Fitting an antibody to a DUF2914 domain

An arginine projects from a strand of our target, with a long stem that rings can lie against and a charged tip that offers hydrogen bonds. The target is a DUF2914 domain-containing protein from Gallaecimonas, and the binder is an antibody Fv. The structures and binding effects discussed here are all predicted by a model, and none is an experimental result.

Target sequence: MGLALPALAQDLQLARSLLCRDVVQREPAGIIEAEQLPAGVDKLVLFTEIKDGSGQKVHHRWYHNGELQADVALRIGADRWRTWSEKKVSPGQWRLEVLNDGGDLLYQRTLTLGPVESPSP

Starting design: VH: QVQLQQPGTELVKPGASVKLSCKASGYIFTEFNMHWVKQRPGQGLEWIGHINTNNGRTNYNEKFKRMATLTVDKSSSTAYMQLSSLTSEDSAVYYCAREHRIFLNTMAYWGQGTSVTVSS VL: EIQMTQTTSSLSASLGDRVTISCRASQDIDGYLNWYQQKPDGTVKLLIYYASILHSGVPSRFSGSGSGTDYSLTISNLEQEDIATYFCQQGYDSPLTFGGGTKLEIK

Modelled complex:
């Protein structure tokens, strides 16, 4: 004995999860609902709002054509917390995942980013 | 083109179990939680719970936890709800609903519902 | 558990009217408020999410507003197809809960 009462970790809840073009005043701007995007999009933001996760982390994983490009660990500072990651993107298939610290998948999304348009001859 | 296909009716005897299906099409099944909602005649809508269609994790309304079991079959893009030990109070329409792409507690697309009648 | 109250259980109006349906939450739900339409045949569709955002394919005569505990759905220029029951639902906390519904009839 000699341990404090075990901390009861709350299962964090995902309130929002979305792709957007930017974040302004801690809210998403240019929200993307489509499954396919045209050529010319070169940055995406994965925005998440977390409930009941204070003191934990949420993980954003970015895959391009099946290959992991980034695994971003984001600290949660309060019972309702907005946090995001951003990535320079290129054409291909993108998969976004949101995970808790235990590695549980909370959310995933696949989208296709179109090829860069070639100049007309 | 999101479609959630549910059987129209089920007739069940008291004390029995029934397994309700919700076959999804027109989207990537494993990207969205599936919700289940009950509506008794003359009453409002009650949320039963949802299931993560990728890993099978569930979140139940405590009211239904003892009688409802949510499962998925990823290979057929089908969500299931088993209701056990049915009584006449369980006669209702049961809807499945796909979660919204952005707001995880918003039910964006609904099946037509299965009418369950519990009678001898 | 968060209770959602729609004090008006039925409402009668004429074609072309503007109607407003109210919904109150038992605590602040930070705009996590959805509106659903249930047609007489039982078909349910999402109309409004996050208090004010129109779901894809929903006519612009539907709008939502409110914050905190008080929310409303407004239907302008009523059409025959708007005969339905309208439910609010909070997505703020588990268990998810619905209002009792407001049945809209057209004179």
């Amino acid at each position: 004995m000699g341990l404090a009462l075990p901390a009861l970790a709350q299962d964090l809840q995902l309130a929002r999860s979305l792709l957007c073009r930017d974040v302004v005043q801690r809210e998403p701007a240019g929200i993307i609902e489509a499954e396919q995007l045209p050529a010319g999009v070169d940055k995406l933001v994965l925005f998440t709002e977390i409930k009941d996760g204070s003191g934990q982390k949420v993980h954003h994983r970015w895959y391009h054509n099946g290959e992991l490009q980034a695994d971003v660990a984001l600290r949660i500072g309060a019972d309702r917390w907005r946090t995001w990651s951003e990535k320079k993107v290129s054409p291909g298939q993108w998969r976004l995942e949101v995970l808790n610290d235990g590695g549980d998948l909370l959310y995933q999304r696949t989208l296709t980013l179109g090829p860069v348009e070639s100049p007309s001859p | 083109q999101v479609q959630l296909q549910q059987p129209g009716t089920e007739l069940v005897k008291p004390g029995a179990s029934v397994k309700l299906s919700c076959k999804a099409s027109g989207y990537i099944f494993t990207e969205f939680n599936m919700h289940w909602v009950k509506q008794r005649p003359g009453q409002g809508l009650e949320w039963i719970g949802h299931i993560n269609t990728n890993n099978g994790r569930t979140n139940y309304n405590e009211k239904f936890k003892r009688m409802a079991t949510l499962t998925v079959d990823k290979s057929s893009s089908t969500a299931y709800m088993q209701l056990s030990s049915l009584t006449s109070e369980d006669s209702a329409v049961y809807y499945c609903a796909r979660e919204h792409r952005i707001f995880l507690n918003t039910m964006a697309y609904w099946g037509q519902g299965t009418s369950v009648t519990v009678s001898s | 558990e968060i209770q959602m109250t729609q004090t008006t259980s039925s409402l009668s109006a004429s074609l072309g009217d503007r109607v407003t349906i109210s919904c109150r939450a038992s605590q602040d739900i930070d705009g996590y408020l959805n509106w659903y339409q249930q047609k007489p045949d039982g078909t349910v569709k999402l109309l409004i999410y996050y208090a004010s955002i129109l779901h894809s394919g929903v006519p612009s005569r539907f709008s939502g507003s409110g914050s905190g505990t008080d929310y409303s759905l407004t239907i302008s220029n009523l059409e025959q197809e708007d005969i339905a029951t309208y439910f609010c639902q909070q997505g703020y906390d588990s268990p998810l809960t619905f209002g009792g519904g407001t049945k809209l009839e057209i004179k």

H: and L: mark the heavy and light chains, numbered sequentially; residues without a prefix belong to the target. Our arginine is Arg16, in the strand running through Leu14 to Leu18, and CDR-H3 lies along it. Each variant is built on, and compared with, the best design so far, called the template.

Problem. What does L:S52N do in CDR-L2?

Solution. It comes out level in the prediction. Neither serine nor asparagine keeps hold of the target, so this polar swap probably has little to act on.

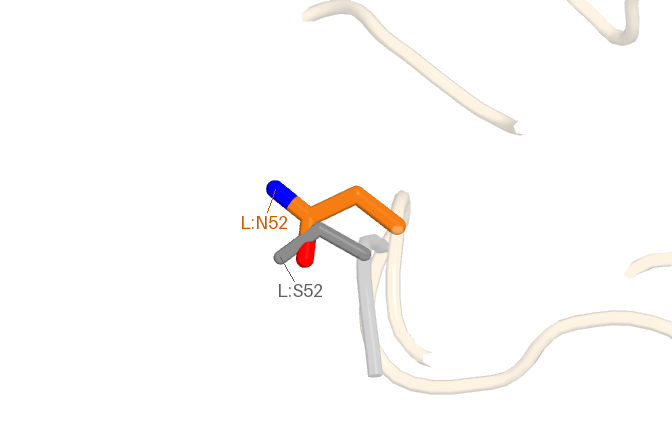
L:S52N, with no target residue near enough to draw; close-ups show old side chains in gray, new ones in orange and target residues in blue. Dashes in these pictures mark polar contacts in a single prediction; a bond that most other predictions lack is treated as absent in the text.

Problem. How do H:N54M, H:R101I, H:F103W and L:Y92W fare together?

Solution. They come out behind in the prediction. The new side chains at H:54, H:103 and L:92 still meet Leu105, Arg16 and Arg80, respectively. Isoleucine at H:101, however, gives up the salt bridge to Glu35 and the backbone hydrogen bond to Tyr107. That may outweigh relieving the repulsion from Arg109, though no mutation is tested alone.

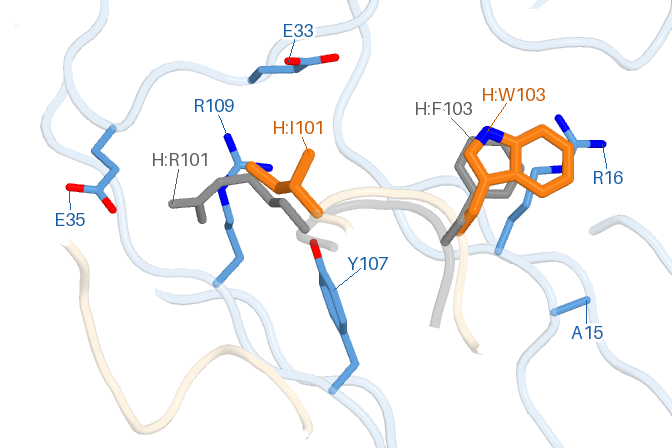
H:R101I and H:F103W near Arg16, Glu33, Glu35 and Arg109.

Problem. What follows from L:Y50L in CDR-L2?

Solution. The variant falls far behind in the prediction. Tyrosine only grazes Arg16, and so does leucine. The contacts do not explain so large a drop.

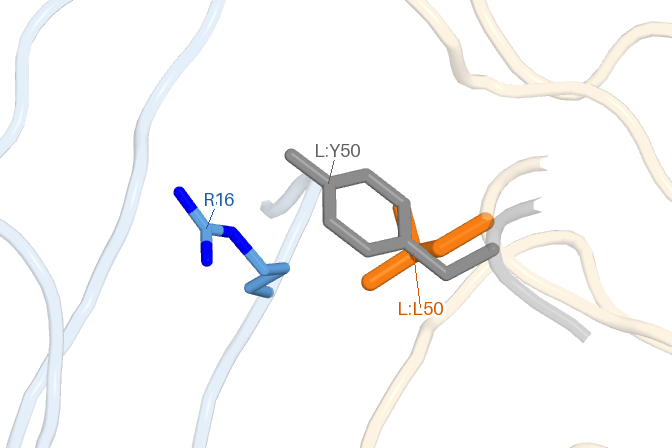
L:Y50L beside Arg16.

Problem. Suppose we combine H:I102N in CDR-H3 with L:D30N in CDR-L1?

Solution. The prediction is about even. H:Asn102 keeps the backbone bond to Ser17 and the contact with Leu18, but leaves Glu33. L:Asn30 removes a negative charge near Glu49 and hydrogen-bonds to Arg80. Gains and losses may cancel, or all may be small.

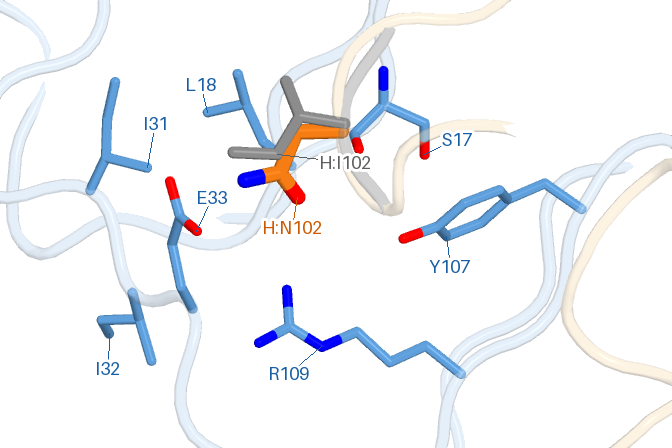
H:I102N near Ser17, Leu18 and Glu33.

Problem. Where do H:R57K, H:R101E, L:Y32K and L:Y92D take us?

Solution. Far behind in the prediction, with no reliable placement of the antibody. In the template, H:Arg57 pairs with Asp104, H:Arg101 with Glu35, L:Tyr32 touches Ala15, Arg16 and Glu49, and L:Tyr92 rests against Arg80. The mutations would put an acid near Glu35 and a base near Arg16, so repulsion is a plausible cause, but only a guess.

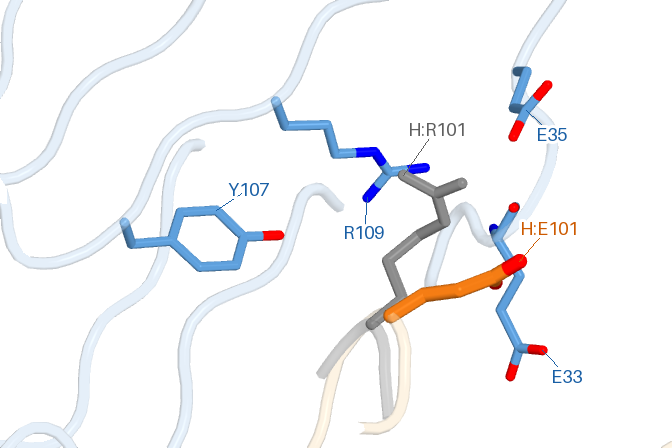
H:R101E, laid onto the template's pose, near Glu33, Glu35 and Arg109.

Problem. What about H:L104F in CDR-H3?

Solution. Neither design leads in the prediction. Phenylalanine keeps leucine's backbone bond to Ala15 and its contacts with Leu14 and Arg16, and also reaches Tyr107. Meanwhile H:Arg101 loses its bond to Tyr107 and L:Tyr32 slips off Arg16. The ring fits, apparently at its neighbours' expense.

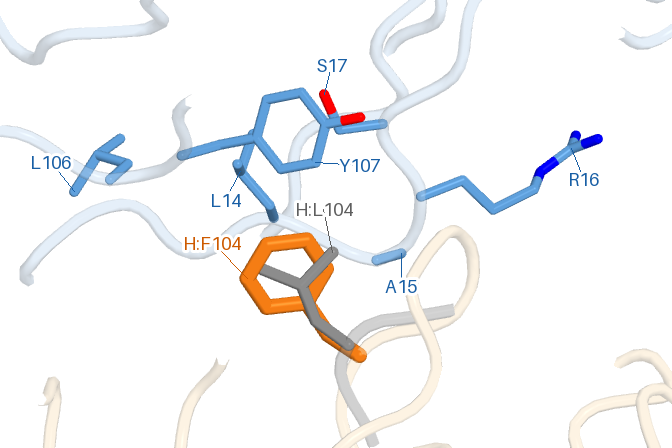
H:L104F among Leu14, Ala15, Arg16 and Tyr107.

Problem. And H:F103Y with H:L104T in the same loop?

Solution. This pair comes out behind in the prediction. H:Tyr103 still lies against Arg16. H:Thr104 keeps the Ala15 bond and adds one to the Leu14 backbone, but no longer covers Arg16, and the same neighbouring contacts go as with phenylalanine. A polar group may suit Leu14's surroundings poorly, although the new hydroxyl at H:103 could also be responsible.

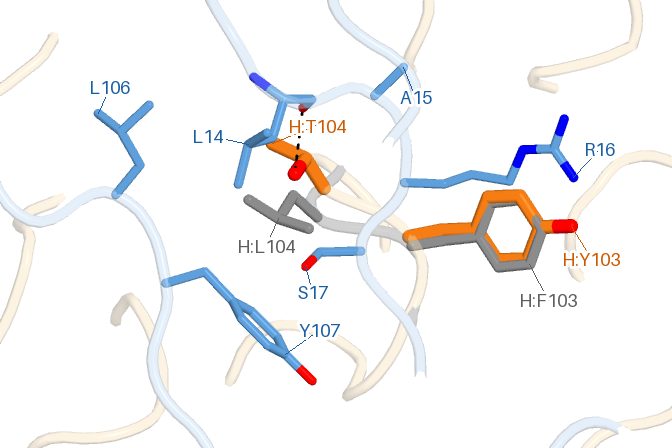
H:L104T and H:F103Y near Leu14, Ala15 and Arg16.

Problem. How does the prediction respond to H:E99S and H:I102D, both in CDR-H3?

Solution. The variant comes out ahead, and both mutations enter the template. H:Asp102 holds Ser17 and Leu18 as isoleucine does, and adds a salt bridge to Arg109, while L:Tyr49 loses its bond to Glu33. The charge pairing is a likely help. H:99 has no lasting target contact either way, yet an indirect contribution cannot be excluded.

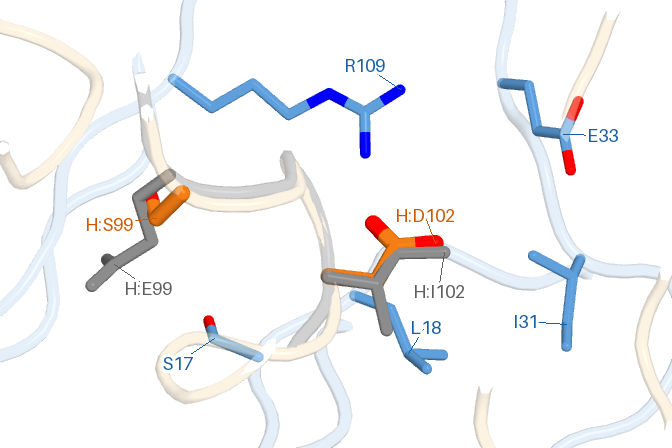
H:I102D and H:E99S near Ser17, Leu18 and Arg109.

Problem. What is the effect of H:F32Y in CDR-H1?

Solution. It moves ahead in the prediction and is carried forward. Neither ring steadily touches the target, so the effect seems indirect. H:Arg101 gains a salt bridge and hydrogen bond to Glu33, while H:Thr30 releases Gln108 and H:Glu31 releases the Thr110 backbone. H:Asp102 now sits near the like charge of Glu33 and bonds to Tyr107 rather than Arg109.

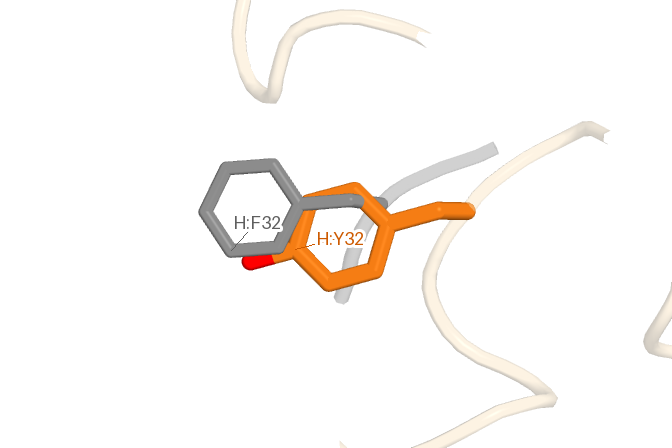
H:F32Y, with no target residue near enough to draw.

Problem. What happens with H:D102W in CDR-H3?

Solution. It lands far behind in the prediction. Tryptophan keeps Ser17 and Leu18 and spreads onto Ile31 and Glu33, but the Tyr107 hydrogen bond disappears, as does H:Arg101's salt bridge to Glu33. A short acid seems to serve here better than extra surface.

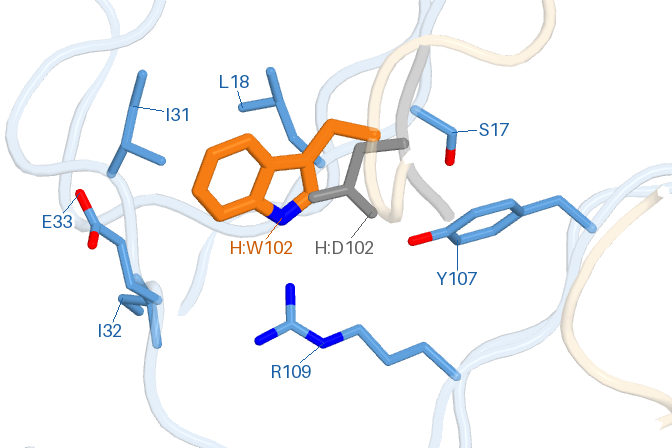
H:D102W among Leu18, Ile31, Glu33 and Tyr107.

Problem. How does L:Y92L fare in CDR-L3?

Solution. It draws level in the prediction. Leucine still leans on Arg80 but loses the backbone bond to it, while L:Asp30 gains a salt bridge to that arginine. One polar link may replace the other, and the ring appears dispensable.

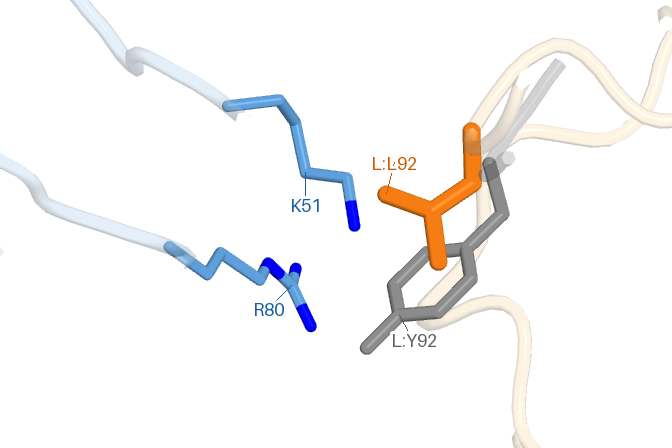
L:Y92L beside Lys51 and Arg80.

Problem. What do we get from H:N55S, H:L104P, H:N105D and the framework mutation L:Y49L?

Solution. The set comes out ahead in the prediction and becomes the template. H:Ser55 stays against Asp104, and L:Leu49 drops a faint contact with Glu33. H:Pro104 remains on Leu14 but, lacking an amide hydrogen, loses the Ala15 bond. H:Asp105, where asparagine has no steady partner, takes over the Lys51 salt bridge from L:Asp93, and H:Glu31 gains Arg95. New charge pairs and a stiffer loop may both help; the credit cannot be divided.

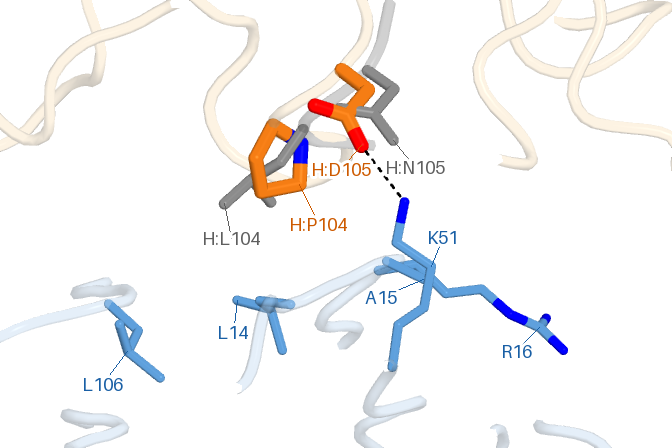
H:L104P and H:N105D near Leu14, Ala15 and Lys51.

Problem. Now consider H:R57K, H:P104W, L:Y32D and L:Y92R. Which way do they go?

Solution. They come out behind in the prediction. H:Trp104 restores the Ala15 bond and reaches Tyr107, but H:Lys57 loses arginine's salt bridges to Asp11 and Asp104. L:Asp32 trades tyrosine's hold on Ala15, Arg16 and Glu49 for a bridge to Arg80, and L:Arg92 puts positive charge beside that same arginine. Any of these costs could account for the result.

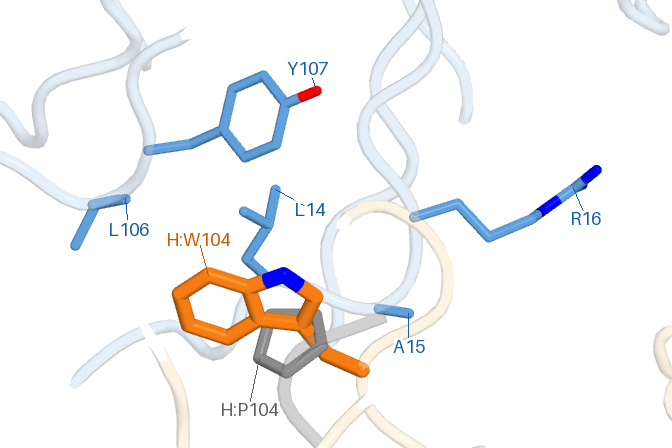
H:P104W near Leu14, Ala15 and Tyr107.

Problem. How do H:Y32F, H:N54F, H:R57Y and L:Y50D compare with the template?

Solution. They trail it in the prediction. H:Phe54 covers Asp104 as well as Leu105, but H:Tyr57 only rests against Asp11, without the salt bridges. L:Asp50 loses the hydrogen bond that tyrosine now makes to Arg16. H:Phe32, still away from the target, undoes an earlier gain, so the lost charge pairs are only one suspect.

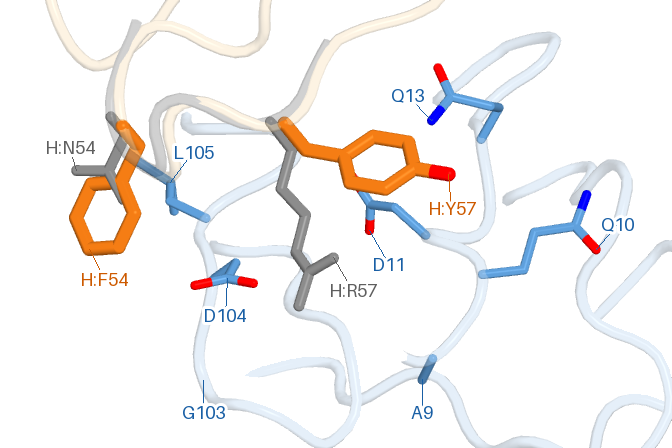
H:R57Y and H:N54F near Asp11, Asp104 and Leu105.

Problem. What does L:Y50V do in CDR-L2?

Solution. It comes out about even in the prediction. Valine loses the Arg16 hydrogen bond and H:Glu31 loses Arg95, while H:Arg101 regains the Glu33 backbone. Given leucine's large drop on the starting design, tolerance here may depend on side-chain shape or on the template.

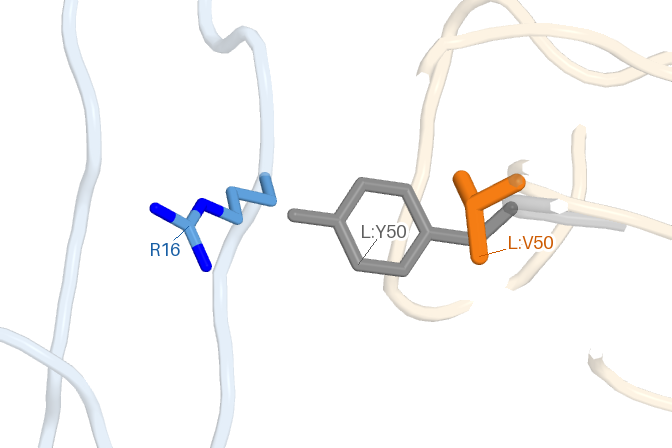
L:Y50V beside Arg16.

Problem. What comes of pairing H:D102Q with L:Y92F?

Solution. The variant is far behind in the prediction. L:Phe92 preserves tyrosine's contacts with Lys51 and Arg80. H:Gln102, longer and uncharged, keeps Ser17 and Leu18 but loses Tyr107, and the links from H:Glu31 to Arg95 and from L:Tyr50 to Arg16 also go. Since L:92 tolerates leucine and H:102 suffers with tryptophan, glutamine is the likelier cause, though it is not isolated.

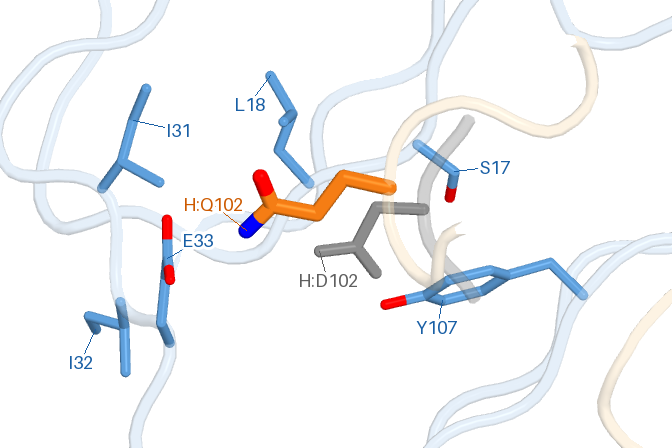
H:D102Q near Ser17, Leu18 and Tyr107.

The best design carries H:F32Y, H:N55S, H:E99S, H:I102D, H:L104P, H:N105D and L:Y49L. It comes out far ahead of the start in the prediction, with a confidently modelled interface.

Final design: VH: QVQLQQPGTELVKPGASVKLSCKASGYIFTEYNMHWVKQRPGQGLEWIGHINTNSGRTNYNEKFKRMATLTVDKSSSTAYMQLSSLTSEDSAVYYCARSHRDFPDTMAYWGQGTSVTVSS VL: EIQMTQTTSSLSASLGDRVTISCRASQDIDGYLNWYQQKPDGTVKLLILYASILHSGVPSRFSGSGSGTDYSLTISNLEQEDIATYFCQQGYDSPLTFGGGTKLEIK

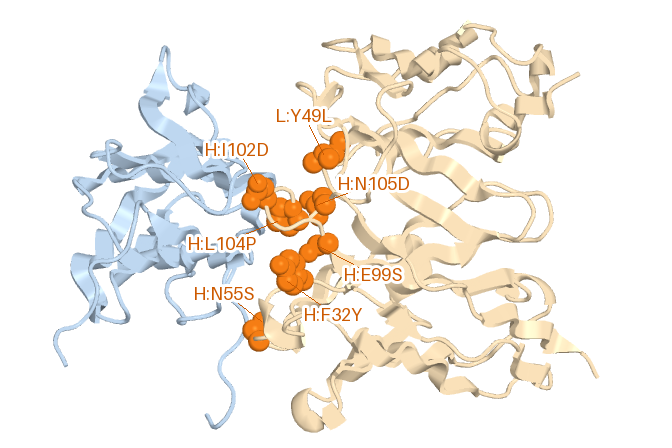
The final complex, with the target pale blue, the binder pale orange and side chains that differ from the start as orange spheres.

What, then, does this target want? The predictions favor a CDR-H3 that follows the Arg16 strand, with aspartate at H:102 bonding to the Ser17 backbone and to Tyr107, an aromatic at H:103 over Arg16 and Leu18, and a nonpolar residue at H:104 against Leu14. L:Tyr32 covers Ala15, Arg16 and Glu49, L:92 accepts tyrosine or leucine against Arg80, and tyrosine is preferred at H:32, seemingly for indirect reasons.

Around that core, the favored design matches charges: H:Arg57 with Asp11 and Asp104, H:Asp105 with Lys51, and H:Glu31 with Arg95. These assignments are less certain, since none is tested alone. The predictions discourage tryptophan and probably glutamine at H:102, and leucine at L:50, at least on the starting design. Variants that replace H:Arg57, H:Arg101 or L:Tyr32 all fall behind, though always in combination, and larger rings bring no predicted gain merely by touching more of the target.